# Side-chain swaps in an antibody Fv against a THUMP domain

The target was the THUMP domain of ribosomal RNA large subunit methyltransferase K/L from Shewanella amazonensis.

Target sequence: QGYQITLWTRLASRIVLILFTGECQSAEQLYNAAYTIDWPSHFSNRSTFSIDFHGTGGFINNSQFGALKIKDAVVDRFRDDDLSRPDVVKGHPDMRIDAHYGRGKITIGINF

Starting Fv, with each chain numbered sequentially: VH: QVQLVQSGAEVKKPGASVKVSCKASGYTFEGYFLHWVRQAPGQGLEWMGYIDVPFGDTSYHQNFKDRVTMTRDTSISTAYMELSRLRSDDTAVYYCARWTSEGGMQRLSEIWGQGTTVTVSS VL: DIVMSQSPSSLSASVGDRVTITCKSSQSNKSFSRLRMRYAWYQQKPGKSPKLLIYWFDRRASGVPDRFSGSGSGTDFTLTISSLQPEDFATYYCQQLYRGRTFGQGTKLEIK

Backbone model:
Amino acid sequence: QGYQITLWTRLASRIVLILFTGECQSAEQLYNAAYTIDWPSHFSNRSTFSIDFHGTGGFINNSQFGALKIKDAVVDRFRDDDLSRPDVVKGHPDMRIDAHYGRGKITIGINF
Amino acid sequence: QVQLVQSGAEVKKPGASVKVSCKASGYTFEGYFLHWVRQAPGQGLEWMGYIDVPFGDTSYHQNFKDRVTMTRDTSISTAYMELSRLRSDDTAVYYCARWTSEGGMQRLSEIWGQGTTVTVSS
Amino acid sequence: DIVMSQSPSSLSASVGDRVTITCKSSQSNKSFSRLRMRYAWYQQKPGKSPKLLIYWFDRRASGVPDRFSGSGSGTDFTLTISSLQPEDFATYYCQQLYRGRTFGQGTKLEIK
């Protein structure tokens, strides 16, 4: 089961704050991994966000499916806190969410 | 200062409707749900529903679904709860509430209105 | 709809006592990670609006003394006041936020 771990890393010329890493063998587990992150503490629902999902395999047929599951979890997390949802945008979002999936593991974080 | 100010007390006859207003100030009205809760004299809290302010979507408790309408006017930062076909057991204090603060998980600035007494009597 | 059953409905206690109030949800969480922690406790004094004490199952709201704590698992959760103070005599409500936002019936805590 995944744990909430905060770690600063630099990947290429980017800084990524890792918010979750753990086993992920199903769409439910992917959703739950993203849902457990305290998104409203990281950005305002008045801000925009995007999901960059990398990797395929297992239950993930394409990255768009993975990105949609994470987006649903982010939106649900705000709404479950009685906050209206933030808008998803392409290009120049206020918040960039990165996810990497491979070999049954998911890593979710914020890209600066 | 963040606050929710509700309309004044109402006395209604059975069969009538009541519309309670809730004016928000000191925060961005369009960021939040607004909840309605009532409390009959000597009784517990009863959640009636919420409205998702910017989108207008509502979720009503089953006990009120057929009689309650929740709306808002974002131009004046005001939410409304209308309860129709009133009966004597609808006599209660009606509260509006915002249950979370902007941009955080913390409920440190949870805000309740002062309450509106609605009395239904023949 | 979710029914929240609080016990006891009333309780007499003395200053300094340890008090426990329990609440049981009529349904278990549909999703382990999504809905596990979405419970709250409120305090209400006569003629006043309710005041949030505990949110997300075990987190204290700002300004709430550390003698108040929340705990539980599954469908059962508790509010504990470790050393009762004179200002704690009030009515207490649990709330589930899993499906709607329903309250328990309340527990009136009275001076012995």

The structures and outcomes here were computed rather than measured, so read every effect on binding as a prediction.

## 1. Heavy Phe33→Arg, Thr100→Arg and Met105→Tyr

Heavy Phe33 rested against target Arg79, Asp82 and Leu83 and shared a backbone hydrogen bond with Asp82. Heavy Thr100 also touched target Leu83, while heavy Met105 grazed target Pro40. Together, the swaps were predicted to hurt binding badly, and the starting design remained the current lead.

No reliable binding arrangement emerged. Putting two charged side chains beside a leucine may have been costly, but no single swap could be blamed.

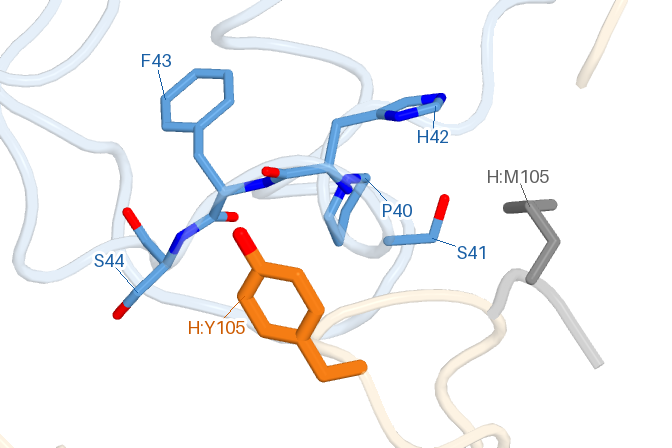
Heavy Met105→Tyr near target Pro40 to Ser44, with the old binder laid onto the new pose, the old side chain gray, the new one orange and target residues blue. Each close-up shows one of several predicted models, with close polar atoms joined by dashes; the discussion ignores those that don't recur across predictions.

## 2. Heavy Gly104→Ser

The backbone of heavy Gly104, in CDR-H3, hydrogen-bonded to that of target Pro40. With serine there, the modelled grip neither tightened nor loosened, and glycine stayed.

Serine only brushed target Pro40, Ser41 and Leu83. Light Arg34 lost its salt bridges, while heavy Tyr50 and Ser101 gained hydrogen bonds, perhaps an even trade.

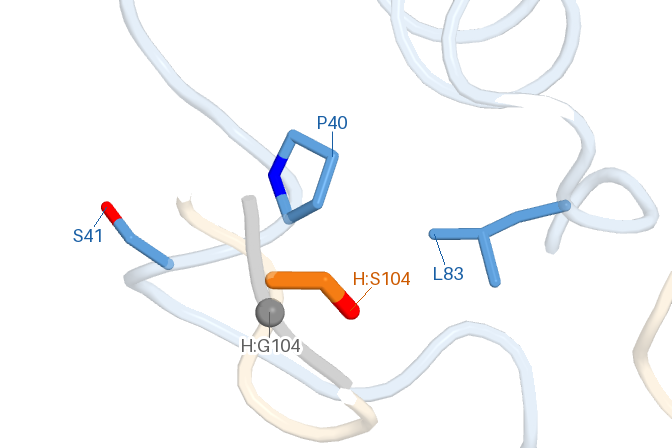
Heavy Gly104→Ser beside target Pro40, Ser41 and Leu83.

## 3. Heavy Phe33→Ala

This swap removed the CDR-H1 ring that lay against target Arg79, Asp82 and Leu83. Had it been adopted, the prediction was that the target would probably have been held more weakly, so it was dropped.

Alanine touched only target Asp82, and the Fv bound in a different pose. A methyl group was likely too small to fill this spot.

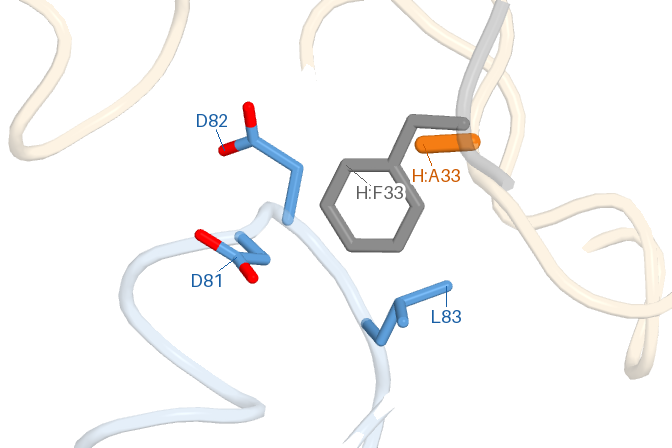
Heavy Phe33→Ala near target Asp81, Asp82 and Leu83, with the old binder laid onto the new pose.

## 4. Heavy Tyr32→Val

Heavy Tyr32, also in CDR-H1, leaned on target Leu83. Predicted affinity after the swap turned out higher, and this variant became the current lead.

Valine made only glancing contact with target Asp82, Leu83 and Ser84. Heavy Asp52 settled against target Ser84, but heavy Gly104 and light Trp56 lost hydrogen bonds. The contacts did not readily explain the gain.

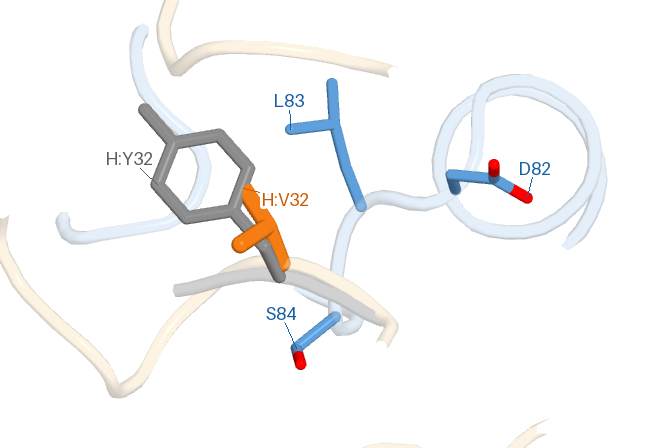
Heavy Tyr32→Val beside target Asp82, Leu83 and Ser84.

## 5. Heavy Phe33→Ile

Here a branched aliphatic side chain replaced the ring that touched target Arg79, Asp82 and Leu83. Judged against the current lead, the computed hold was neither firmer nor looser, and phenylalanine stayed.

Isoleucine reached the same residues in a shifted pose, though without the backbone bond to target Asp82. Set beside the alanine result, this suggested that hydrophobic bulk mattered more than aromaticity.

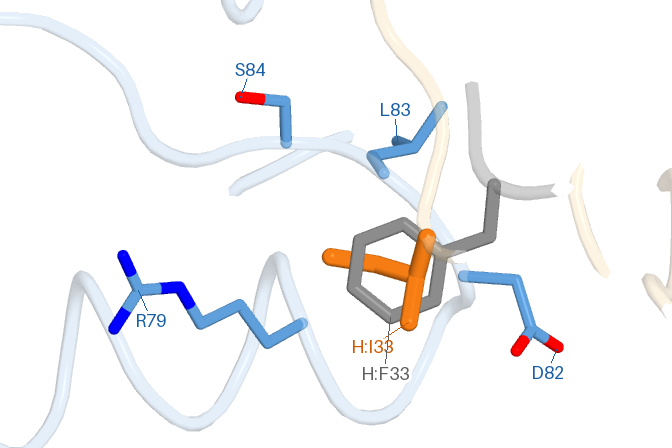
Heavy Phe33→Ile among target Arg79, Asp82, Leu83 and Ser84.

## 6. Heavy Gly31→Asp

Heavy Gly31 used its backbone to hydrogen-bond with target Asn45 and Ser84. In the computed comparison with the current lead, aspartate came out worse and was set aside.

It kept both bonds and added a salt bridge to target Arg46. However, heavy Phe33 came away from target Leu83, and heavy Asp52 and Phe55 lost their packing against target Ser84. The charge pair may have cost more in nearby fit than it returned.

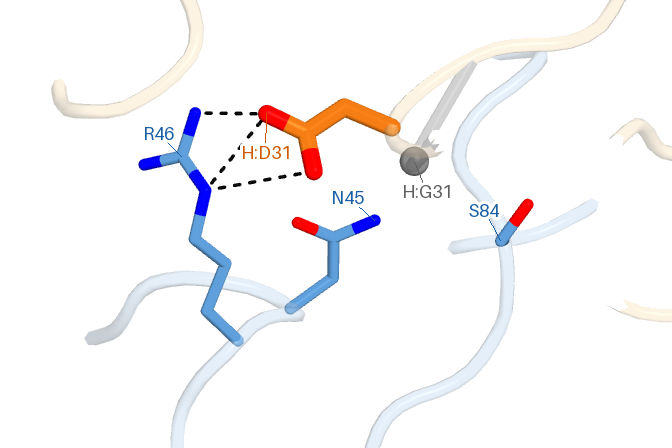
Heavy Gly31→Asp beside target Asn45, Arg46 and Ser84.

## 7. Heavy Gly31→Asp, Phe55→Tyr and Asp57→Glu

The same glycine swap came with two in CDR-H2, where heavy Phe55 lay on target Ser84 and Arg85 and heavy Asp57 had no lasting contact. The combination seemed, in the model, to hurt binding severely and was discarded.

Heavy Asp31 formed a salt bridge with target Arg46, as did heavy Glu57 with target Arg79. Heavy Tyr55 hydrogen-bonded to target Asp87 and the Arg85 backbone. The pose shifted and light Arg34 lost its salt bridges, but variant 2 had tolerated that loss, leaving the large drop unexplained.

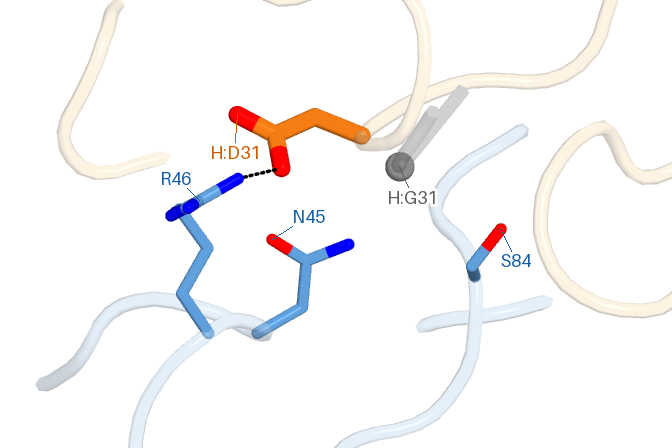
Heavy Gly31→Asp in this variant, with target Asn45, Arg46 and Ser84.

## 8. Heavy Thr100→Ile

In the current lead, heavy Thr100 touched target Asp81 and Leu83 and hydrogen-bonded to the Asp81 backbone. The predicted grip neither tightened nor loosened with isoleucine, so threonine remained.

Isoleucine found no stable contact, but heavy Ser101 picked up the bond to target Asp81. CDR-H3 apparently could compensate through a neighbour.

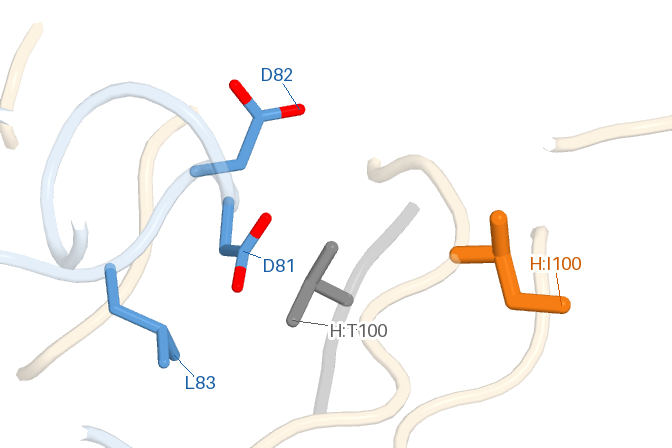
Heavy Thr100→Ile near target Asp81, Asp82 and Leu83.

## 9. Heavy Thr28→Tyr

Heavy Thr28, in CDR-H1, only just reached target Arg46. With tyrosine in its place, the target was expected to be held more weakly, and the swap was not kept.

Tyrosine lay against target Arg46 and light Arg99 gained salt bridges, while heavy Phe55 slipped off target Ser84. That loss echoed variant 6 and may have outweighed the gains.

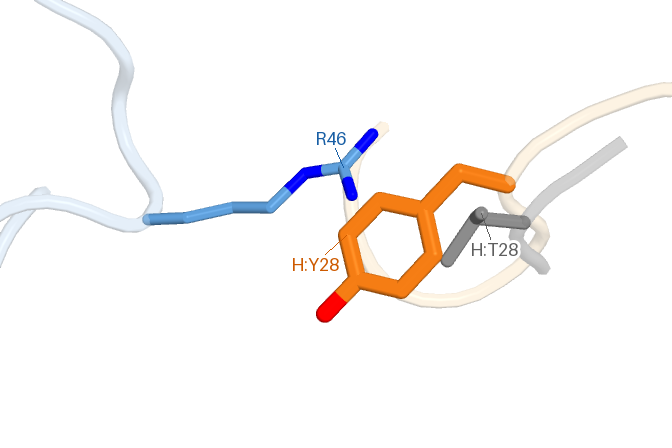
Heavy Thr28→Tyr beside target Arg46.

## 10. Heavy Gly31→Asp and Glu102→Asp, light Leu35→Arg

Heavy Gly31 had its backbone bonds to target Asn45 and Ser84, heavy Glu102 formed a salt bridge with target Arg46, and light Leu35 had no consistent partner. Computed affinity after these swaps turned out lower, and the current lead stood.

Heavy Asp31 took over target Arg46 but lost the backbone bonds, and heavy Asp102 grazed target Asp38. Light Arg35 paired with target Asp76 and Asp80. The shifted pose gave up packing on target Arg79 and Ser84, plausibly a poor exchange for the new salt bridges.

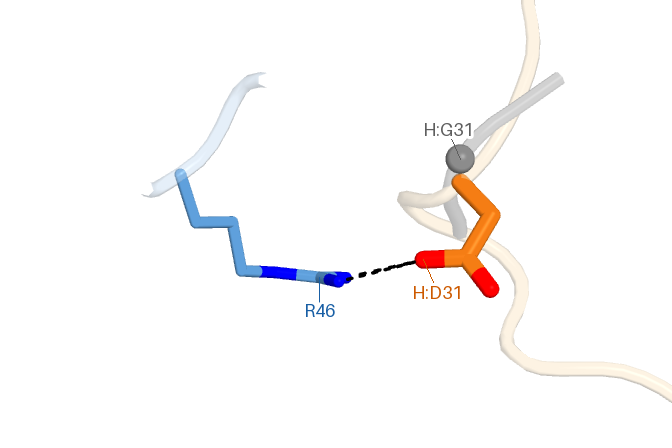
Heavy Gly31→Asp near target Arg46, with the old binder laid onto the new pose.

## 11. Heavy Pro54→Gly, Glu102→Asp and Gln106→Arg

Heavy Pro54 sat on target Ser84, heavy Glu102 paired with target Arg46, and heavy Gln106 skimmed target Asp38 and Ser41. Against the current lead, this variant's modelled hold was slightly firmer, and all three swaps were carried forward.

The new contacts were faint: heavy Gly54 with target Ser84, heavy Asp102 with target Asp38, and heavy Arg106 with target Pro40. They did not explain the gain, though a more flexible CDR-H2 or extra positive charge near an acidic surface might have contributed.

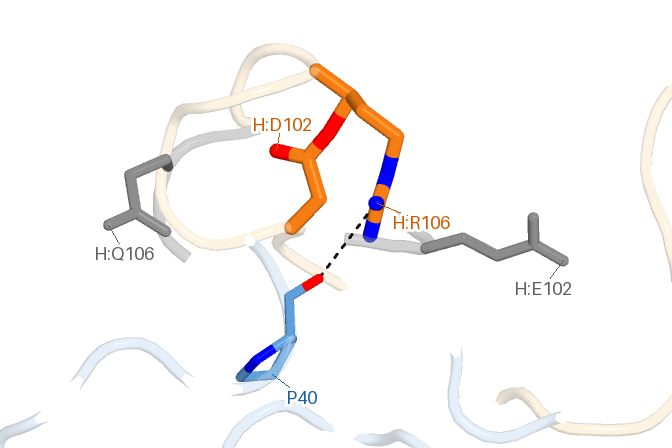
Heavy Gln106→Arg and Glu102→Asp with target Pro40, the old binder laid onto the new pose.

## 12. Heavy Phe55→Tyr

This swap added a hydroxyl to the ring resting on target Ser84 and Arg85. Set against the current lead, the variant was predicted to bind slightly better and took its place.

Tyrosine preserved the packing and hydrogen-bonded to target Asp87. The likely benefit was a polar contact gained without disturbing the others.

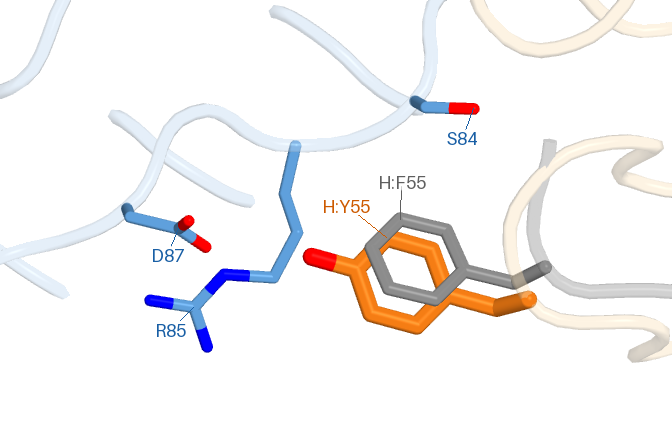
Heavy Phe55→Tyr beside target Ser84, Arg85 and Asp87.

## 13. Heavy Met105→Ser

Heavy Met105 now lay against target Phe43. Swapping it for serine seemed not to matter for predicted binding, and methionine stayed.

Serine made no persistent contact, but heavy Asp57, Gly104 and Arg106 found new ones. Either those compensated or the methionine had contributed little.

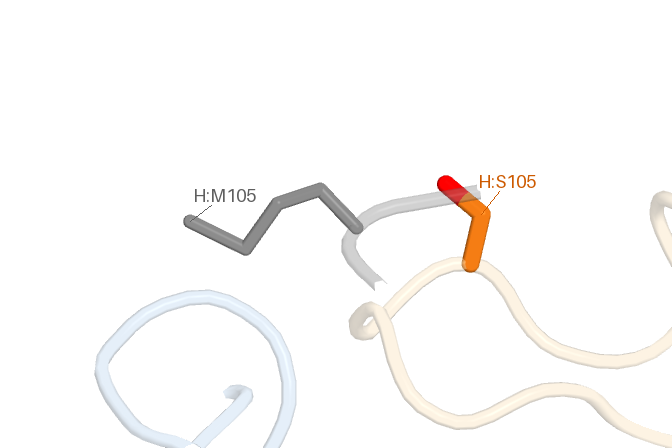
Heavy Met105→Ser, with the old binder laid onto the new pose and no target residue near enough to draw.

## 14. Heavy Gly31→Asp, Val32→Phe and Phe33→Ile, light Leu35→Arg

Heavy Gly31 bonded to target Asn45 and Ser84, heavy Val32 skimmed target Asp82 to Ser84, and heavy Phe33 pressed on target Arg79, Asp82 and Leu83. Light Leu35 still lacked a regular partner. With all four swaps the computed grip tightened, making this variant the current lead.

Heavy Asp31 kept the backbone bonds and paired with target Arg46. Heavy Phe32 covered target Leu83, while heavy Ile33 held target Arg79 and Asp82, backbone bond included. Light Arg35 made no lasting contact. As the pose shifted, heavy Asp52 gained contacts with target Arg79 and Arg85, and heavy Tyr55 lost its bond to target Asp87.

Heavy Phe32 may have supplied the leucine contact lost when heavy Gly31→Asp was tried alone, but the credit belonged to the combination.

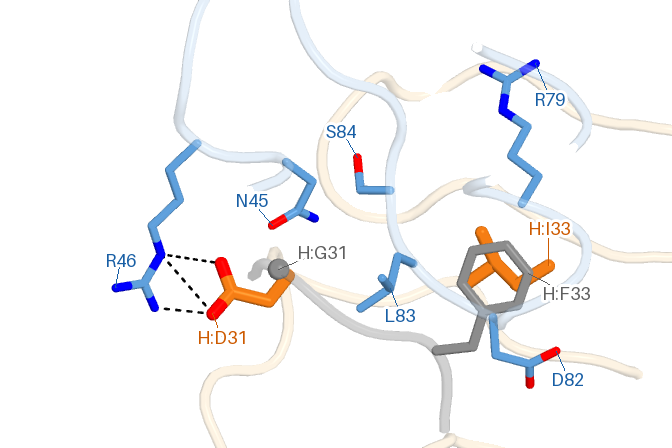
Heavy Phe33→Ile and Gly31→Asp with target Asn45, Arg46, Arg79 and Asp82 to Ser84.

## 15. Heavy Ile33→Ser

Heavy Ile33 fitted against target Arg79 and Asp82. Had serine been adopted, the model had the target being held more weakly, so isoleucine stayed.

Serine kept the contacts with target Asp82 but lost Arg79, and the pose moved. As with alanine, a small side chain apparently could not support the long arginine.

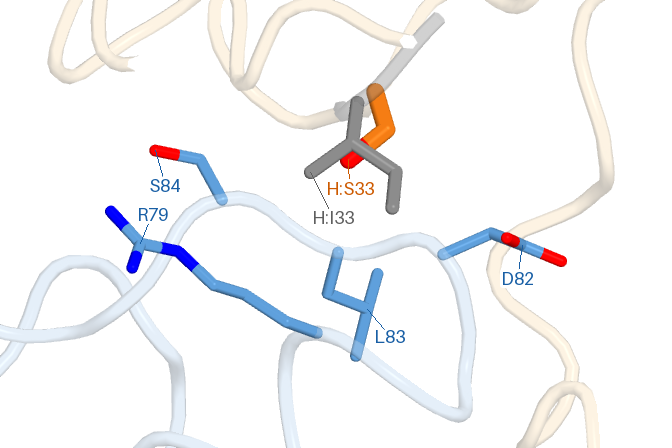
Heavy Ile33→Ser among target Arg79, Asp82, Leu83 and Ser84.

## 16. Heavy Asp52→Glu and Ser101→Asn, light Arg99→Glu and Arg101→Glu

Heavy Asp52 engaged target Arg79, Ser84 and Arg85, and heavy Ser101 brushed target Asp81. In CDR-L3, light Arg99 and Arg101 formed salt bridges with target Asp76 and Asp82, respectively. Predicted affinity turned out far lower, and the variant was dropped.

Heavy Glu52 kept most contacts but lost the hydrogen bond to target Ser84, and heavy Asn101 bonded to target Asp82. Light Glu99 disengaged, while light Glu101 put a negative charge beside target Asp82. The charge reversals were the likeliest cause, although neither was tested alone.

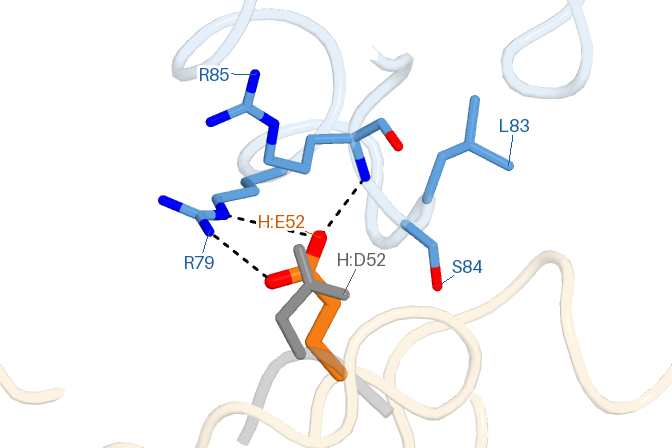
Heavy Asp52→Glu with target Arg79, Leu83, Ser84 and Arg85.

## 17. Light Arg99→Lys

Besides pairing with target Asp76, light Arg99 hydrogen-bonded to target Tyr31 and, through its backbone, to target Asp80. Next to the current lead, the lysine variant's predicted hold was slightly looser, and arginine stayed.

Lysine kept the charge but had no stable contact. Arginine's longer reach and broad, hydrogen-bonding guanidinium group probably suited this site better.

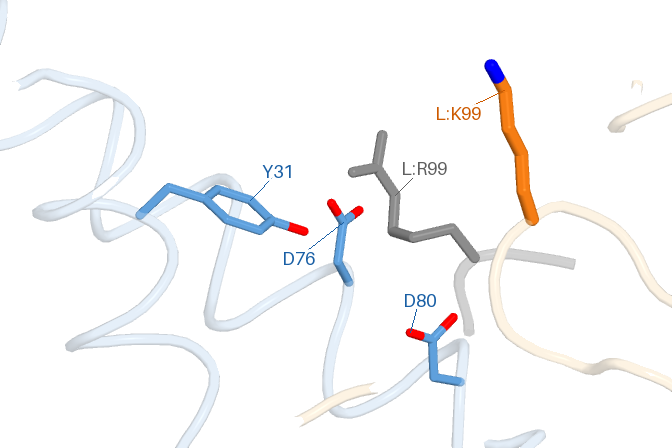
Light Arg99→Lys near target Tyr31, Asp76 and Asp80.

## 18. Heavy Asp31→Tyr and Tyr55→Leu, light Arg38→Tyr

Heavy Asp31 paired with target Arg46, and heavy Tyr55 touched target Ser84 and Arg85. Light Arg38, in CDR-L1, hydrogen-bonded to target Tyr35 and Asp80 and formed a salt bridge with target Asp81. The computed comparison with the current lead came out far worse, and none of the swaps was kept.

Heavy Tyr31 traded its salt bridge for a hydrogen bond and packing, heavy Leu55 retained only target Arg85, and light Tyr38 retained only target Tyr35. Light Arg99 also let go of target Asp76 and Asp80. Losing several charge pairs at once may account for the drop.

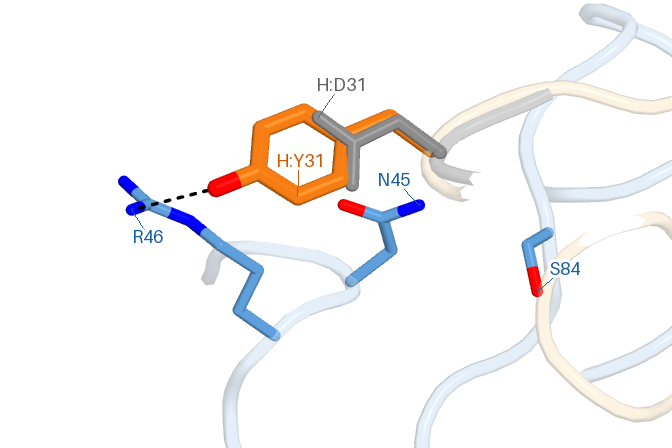
Heavy Asp31→Tyr beside target Asn45, Arg46 and Ser84.

## The final design and what the target wants

The best design overall was variant 14, predicted to bind far better than the start, with a confidently modelled interface. It carried heavy Gly31→Asp, Tyr32→Phe, Phe33→Ile, Pro54→Gly, Phe55→Tyr, Glu102→Asp and Gln106→Arg, plus light Leu35→Arg.

Final sequence: VH: QVQLVQSGAEVKKPGASVKVSCKASGYTFEDFILHWVRQAPGQGLEWMGYIDVGYGDTSYHQNFKDRVTMTRDTSISTAYMELSRLRSDDTAVYYCARWTSDGGMRRLSEIWGQGTTVTVSS VL: DIVMSQSPSSLSASVGDRVTITCKSSQSNKSFSRRRMRYAWYQQKPGKSPKLLIYWFDRRASGVPDRFSGSGSGTDFTLTISSLQPEDFATYYCQQLYRGRTFGQGTKLEIK

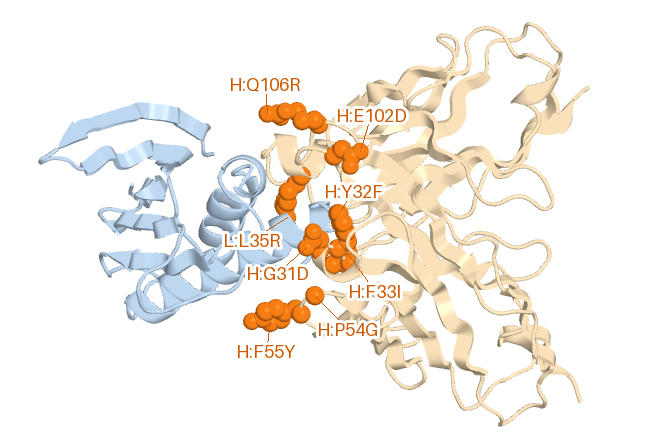
The final complex, with the target pale blue, the binder pale orange and side chains that differ from the start as orange spheres.

The predictions favored a close fit along target Arg79 to Arg85. Heavy position 33 called for a bulky hydrophobic residue, isoleucine or phenylalanine, against target Arg79 and Asp82. Heavy Asp52 and Asp57 supplied negative charge for that arginine, heavy His35 hydrogen-bonded to target Asp82, and an aromatic at heavy 55, with tyrosine slightly preferred, covered target Arg85. Aspartate at heavy 31 featured in an improvement only alongside heavy Phe32, heavy Ile33 and light Arg35.

From the light chain, the predictions favored arginines at 38, 99 and 101, facing the acidic patch of target Asp76, Asp80, Asp81 and Asp82. Heavy positions 100, 104 and 105 were more forgiving, each tolerating the single swap tried there.

The things to avoid, by these predictions, were small residues at heavy 33, acidic or neutral replacements for those light arginines (tested only in combinations), and new contacts with target Arg46 that came at the expense of packing around target Leu83 and Ser84.